# Fitting a minibinder to an Hfq-related protein

How can one small protein cover exposed hydrophobic side chains while satisfying the charges around them? This site poses that problem: its strands carry aromatic and aliphatic residues, its loops carry several acids, and arginines lie among them. The target is an Hfq-related domain-containing protein from Synechococcales, possibly one domain of it, and the binder is an 87-residue helical minibinder.

Target: MAPDHELDTSLPGVRLLQQWIRQRRTISIQLASGLELQGRLLWQDSEFLALLLAGAERPELVARGRIERIRSLDGDPSTATMPSPRLPLPPI

Starting binder: SLRLEAFGISREQLEALAAGELEEPEWYASQLVSLLRARRRLERGRPLSEEERMREAARIGEDFLRGVEEIPEETFRRAAREVLAAA

Nothing here has been measured at the bench; the structures and all effects on binding are a model's predictions.

At the start, binder helices 2 and 3 meet target W43, F48, L61 and nearby acids, while a binder loop meets target H5 and E6. Each design is compared with the parent, the best design so far, and its substitutions carry forward only if it outperforms that parent. Residues belong to the binder unless marked as the target's.

## F7→V

What happens when this loop trades an aromatic ring for valine?

Prediction: The design underperforms in silico. F7 rests against target H5 and E6, and with valine the model cannot place the binder reliably. The smaller side chain probably covers too little of the target loop.

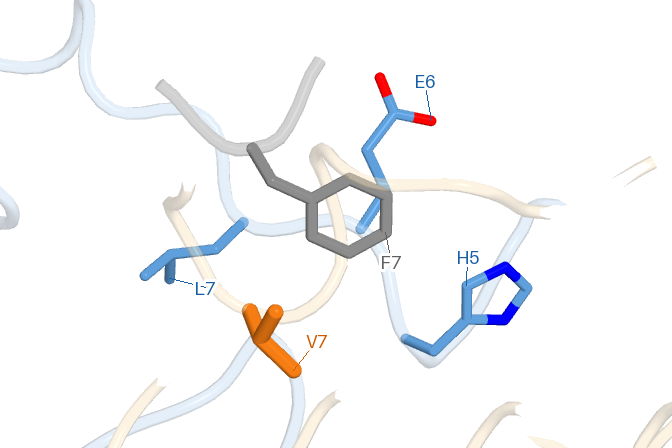
F7→V laid onto the parent's pose, with the old side chain gray, the new one orange, and target H5, E6 and L7 blue. Here and below, any dashes link polar atoms that lie close in one sampled model; only those that persist from model to model count as bonds in the text.

## R53→T

Can threonine stand in for this helix 3 arginine?

Prediction: Predicted binding is reduced. R53 forms salt bridges with target D4 and E47, whereas the variant has no dependable pose. Short and uncharged, threonine cannot supply those ion pairs.

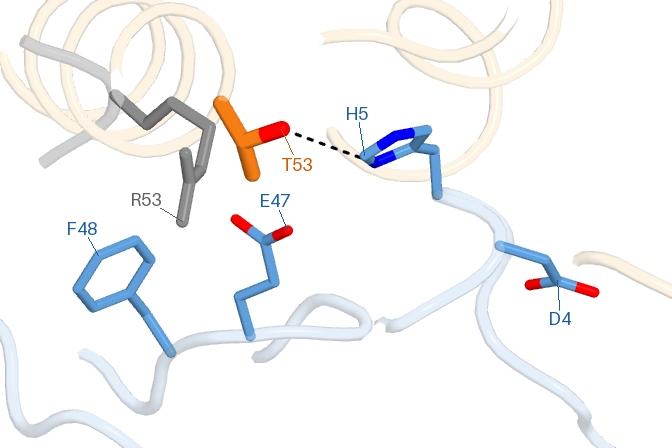
R53→T beside target D4, H5, E47 and F48.

## A6→G and E24→D

What follows from shortening two loop residues?

Prediction: The pair is predicted to be deleterious. In the parent, A6 touches target E6 and E24 pairs with target R22; the variant's placement is uncertain. Glycine may loosen its loop or aspartate may fall short, and the effects cannot be separated.

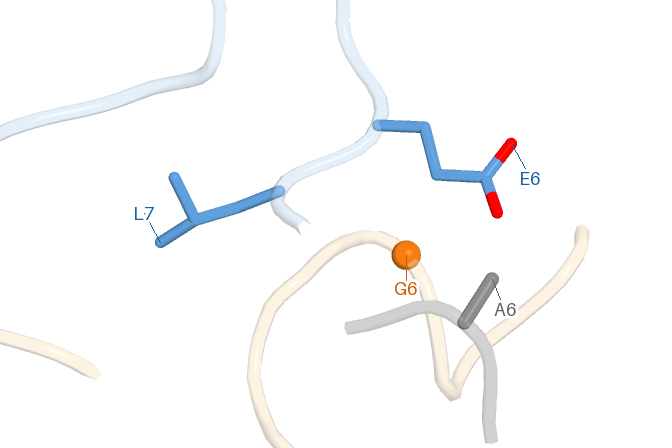
A6→G on the parent's pose, near target E6 and L7.

## V33→I

How much does one extra carbon on helix 2 matter?

Prediction: Predicted binding is greatly improved, and this design becomes the parent. Both side chains lie against target W43, but isoleucine probably fills the space beside the ring more completely. Elsewhere, A6 gains a backbone hydrogen bond with target L7.

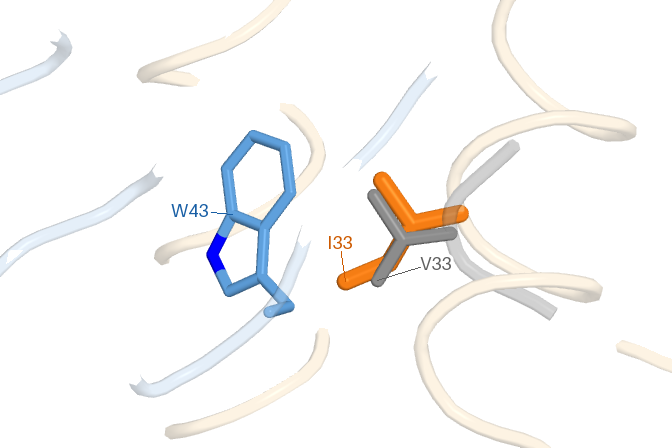
V33→I beside target W43.

## I33→L

Is leucine interchangeable with its isomer here?

Prediction: This design underperforms by a wide margin in silico. I33 sits against target W43, while leucine yields no trustworthy complex. Shape seems to count: valine and isoleucine both branch next to the backbone, and leucine branches one carbon farther out.

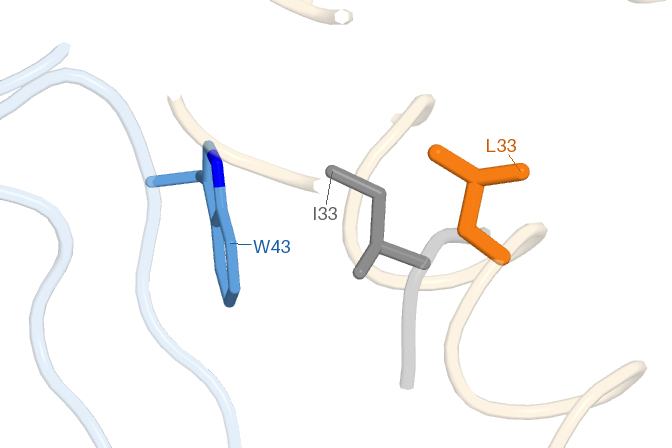
I33→L on the parent's pose, beside target W43.

## A6→R

What does a positive charge do in this loop?

Prediction: The substitution is predicted to be beneficial and is carried forward. R6 keeps alanine's contact with target E6 and the backbone hydrogen bond with target L7. It adds a salt bridge to that same glutamate, the likely source of the gain.

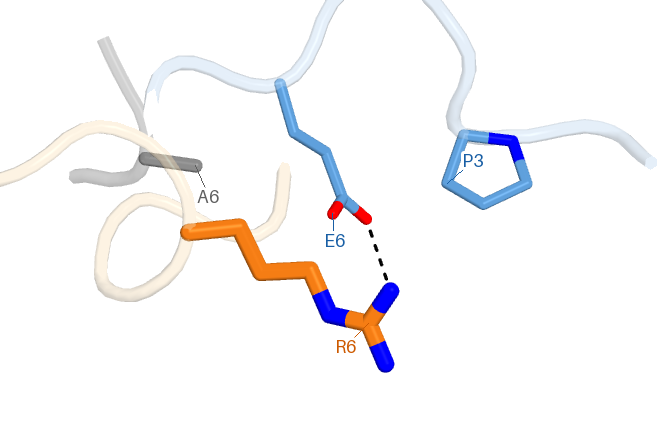
A6→R near target P3 and E6.

## L32→Y

How does helix 2 respond to a tyrosine here?

Prediction: Predicted binding is sharply reduced. Neither residue makes lasting contact with the target, yet the binder shifts. F7 leaves target E6 and R37 loses its hydrogen bond to target H5, although E24 and E62 gain packing against target arginines. The larger ring may disturb the binder's own fold.

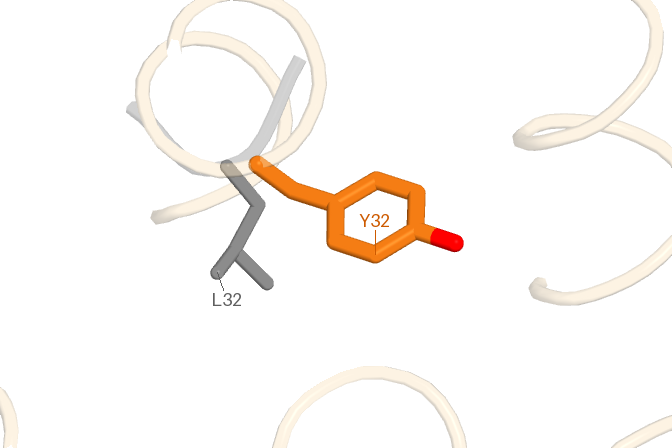
L32→Y, with no target residue close enough to draw.

## R37→K and E69→F

What if lysine replaces arginine while helix 3 acquires a phenylalanine?

Prediction: Together they are predicted to be strongly deleterious. R37 bridges target D45 and E47, hydrogen-bonds to target H5 and touches target F48; in a shifted pose, lysine keeps only the bridge to target D45. Position 69 has no stable contact in either design. Losing arginine's broad guanidinium group is the likelier cause, though it is not isolated.

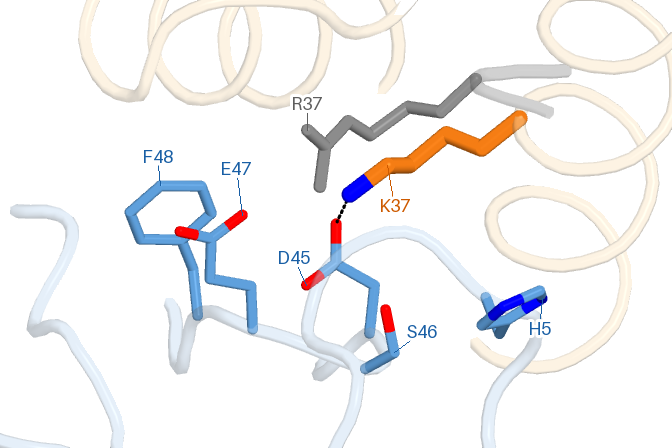
R37→K among target H5, D45, E47 and F48.

## A58→L

What comes of enlarging this hydrophobic contact?

Prediction: The design falls far below the parent in silico. A58 already touches target L61, and the leucine variant cannot be placed with confidence. There is probably no room for the added carbons.

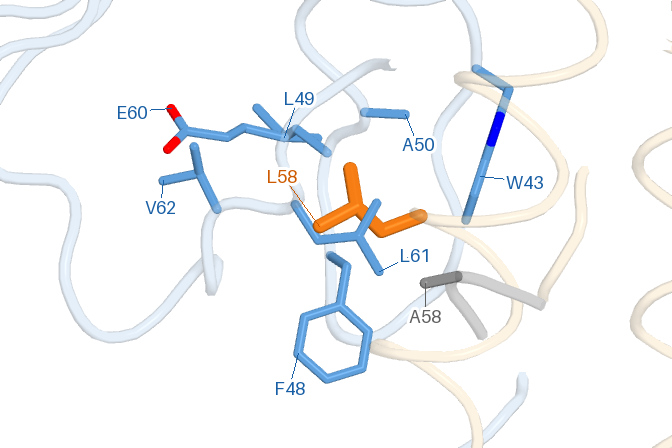
A58→L on the parent's pose, near target W43, F48 and L61.

## R41→T and E62→D

How does the binder fare when two salt-bridging residues are shortened?

Prediction: It outperforms the parent in silico, and both substitutions are kept. R41 reaches target A2, D4 and H5; T41 instead nestles against target P3 and H5, hydrogen-bonding to the histidine. D62 touches target R58 without the former salt bridge. S30 and Q31 gain hydrogen bonds to target Q18, and A38 meets target H5. A better overall fit may outweigh the lost ion pairs, but neither substitution can be credited alone.

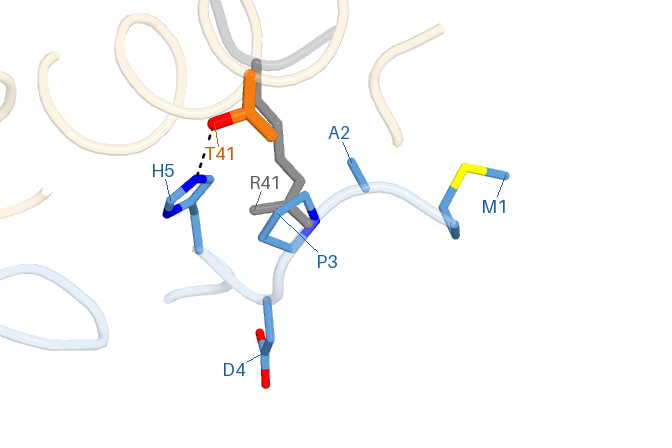
R41→T beside target A2, P3, D4 and H5.

## S30→L and A57→E

Can two small residues give way to leucine and glutamate?

Prediction: Predicted binding is greatly reduced, with no reliable pose. S30 hydrogen-bonds to target Q18 and the backbone of target Q44, which a leucine side chain cannot do. A57 lies against target F48, where glutamate might bury a charge. Either could be responsible.

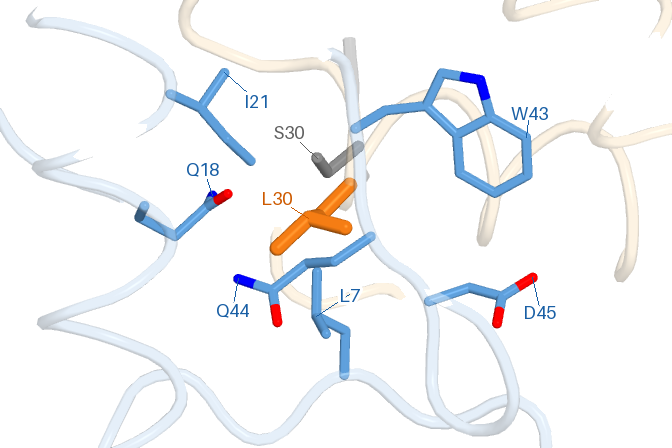
S30→L on the parent's pose, near target Q18, W43 and Q44.

## I33→R and E50→L

What if helix 2 gains a charge and helix 3 loses one?

Prediction: The pair underperforms severely in silico. R33 still touches target W43 and adds a hydrogen bond to the backbone of target Q44, while L50 firms up a marginal contact with target F48. But the binder moves, losing hydrogen bonds to target L7 and Q18. The local gains seem to cost the wider fit.

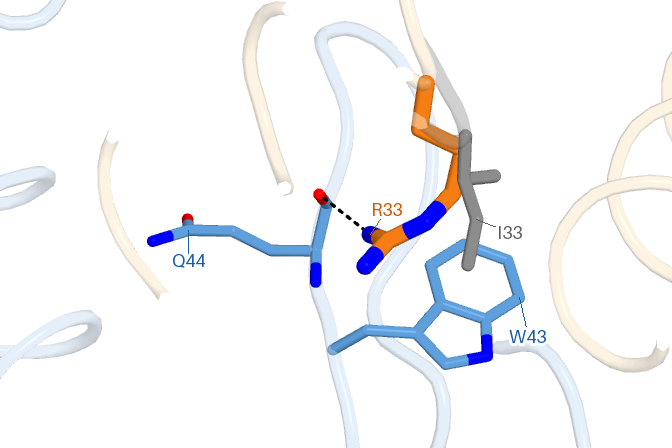
I33→R beside target W43 and Q44.

## R53→Q

Is a fairly long, neutral polar side chain enough here?

Prediction: Glutamine is predicted to be strongly deleterious. It keeps contact with target F48 but loses the salt bridge to target E47, and the shifted binder gives up its hydrogen bonds to target Q18. Taken with threonine, this suggests a need for arginine's charge and reach.

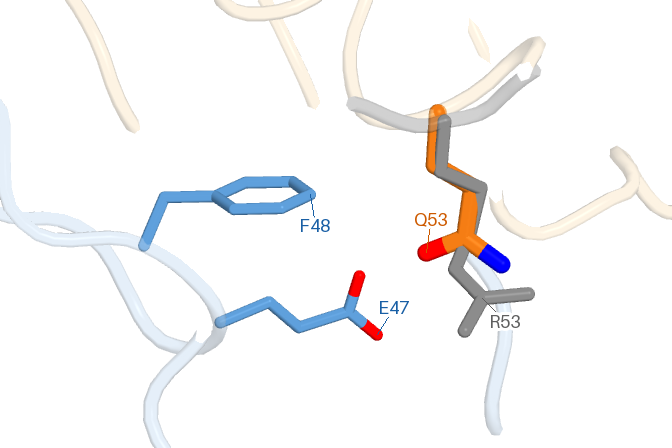
R53→Q beside target E47 and F48.

## R6→L and Y28→A

What do a hydrophobic loop residue and a trimmed helix 2 ring do together?

Prediction: Predicted binding drops steeply. L6 touches target E6 without a salt bridge, and its backbone hydrogen bond moves from target L7 to target T9. F7 leaves target H5, and W27 leaves target P90. Y28 only grazes target P91, but it may support the binder's fold, so either substitution could contribute.

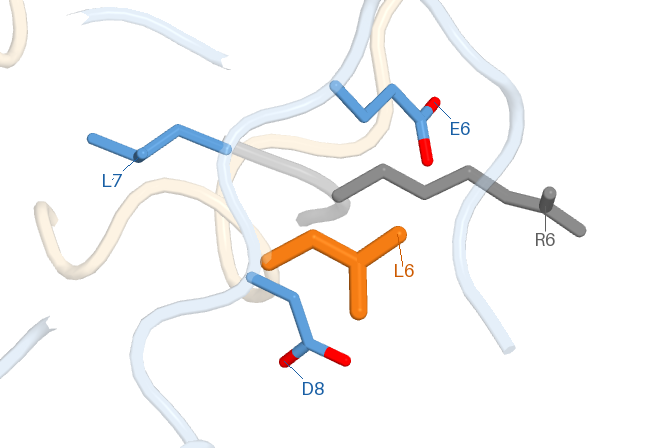
R6→L near target E6, L7 and D8.

## G61→A

Alanine usually suits a helix better than glycine; does that apply here?

Prediction: The design underperforms markedly in silico. G61 just brushes target W43, and with alanine the model finds no convincing arrangement. Even a methyl group may keep helix 3 from approaching closely.

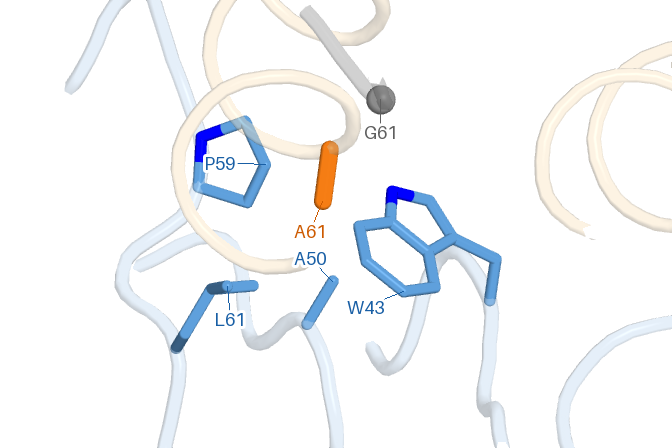
G61→A on the parent's pose, near target W43, P59 and L61.

## T41→R and E50→L

What happens when arginine returns alongside a leucine on helix 3?

Prediction: The pair is predicted to be neutral, so the parent stays. R41 hydrogen-bonds to the backbone of target P3 in place of target H5, L50 meets target F48, and A38 loses target H5. Unless opposing effects cancel, both positions appear tolerant, which points to I33→R as the problem in the earlier pairing.

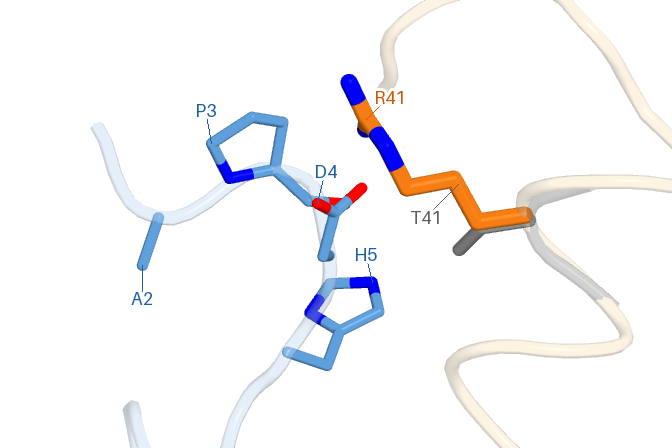
T41→R beside target A2, P3, D4 and H5.

## E69→T

Does this helix 3 glutamate need its charge?

Prediction: Predicted binding is essentially unchanged, and the parent is retained. Threonine gives up a salt bridge with target R58, and contacts with target Q18 and P90 also disappear. The contacts do not explain why this costs so little.

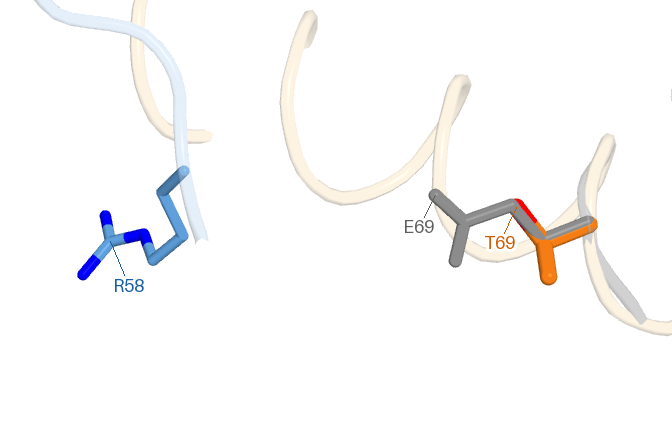
E69→T near target R58.

## Q13→K

What does a lysine do on helix 1?

Prediction: The design is about level with the parent in silico and is not kept. Q13 skims target P91, whereas lysine makes no persistent contact, and W27 loses target P90. This edge of the site seems to contribute little.

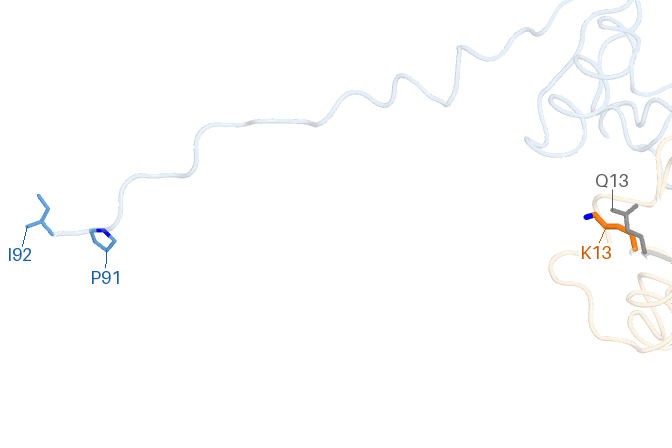
Q13→K near target P91 and I92.

## A57→H

Can a histidine ring take this alanine's place?

Prediction: The substitution is predicted to be highly deleterious. A57 fits against target F48, and histidine leaves the binder without a credible pose. Crowding would account for this and would also fit the earlier design with glutamate here.

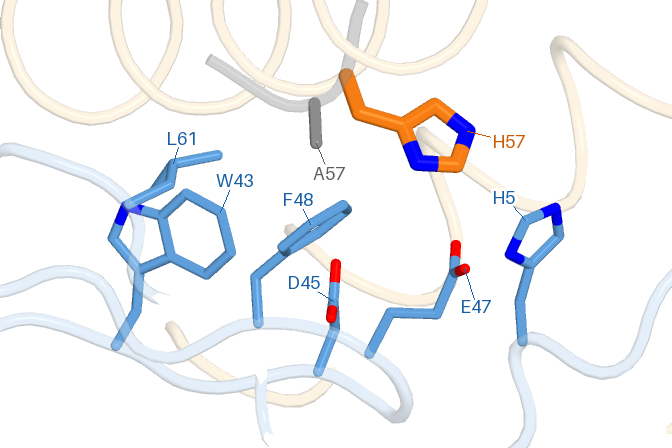
A57→H on the parent's pose, near target W43, D45, E47 and F48.

## The resulting binder

The best design carries A6→R, V33→I, R41→T and E62→D. It far outperforms the start in silico, and its interface is predicted with confidence.

Final binder: SLRLERFGISREQLEALAAGELEEPEWYASQLISLLRARRTLERGRPLSEEERMREAARIGDDFLRGVEEIPEETFRRAAREVLAAA

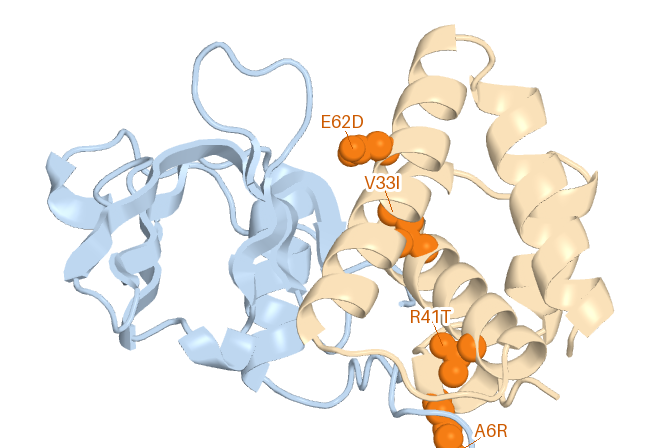
The final complex, with the target pale blue, the binder pale orange and side chains that differ from the start as orange spheres.

## What does this target want?

The predictions favor a closely fitted hydrophobic center. Isoleucine is the preferred residue among those tried at position 33, against target W43. Helix 3 does best with small residues at A57, A58 and G61, facing target F48, L61 and W43. M54 and L65 extend that patch, though neither is varied.

Around this center, the predictions favor arginines opposite the target's acids: R6 for target E6, R53 for target E47 and, on paired evidence only, R37 for target D45 and E47. They also favor phenylalanine at position 7 and perhaps a small hydrogen-bonding residue at 30. Positions 13, 41, 50 and 69 appear more forgiving, so not every salt bridge carries equal weight.

The changes to avoid, as modelled, are added bulk on the close face of helix 3, altered branching or charge at 33, neutral replacements for the key arginines, and a large ring at 32, which can unsettle the interface without steadily touching the target.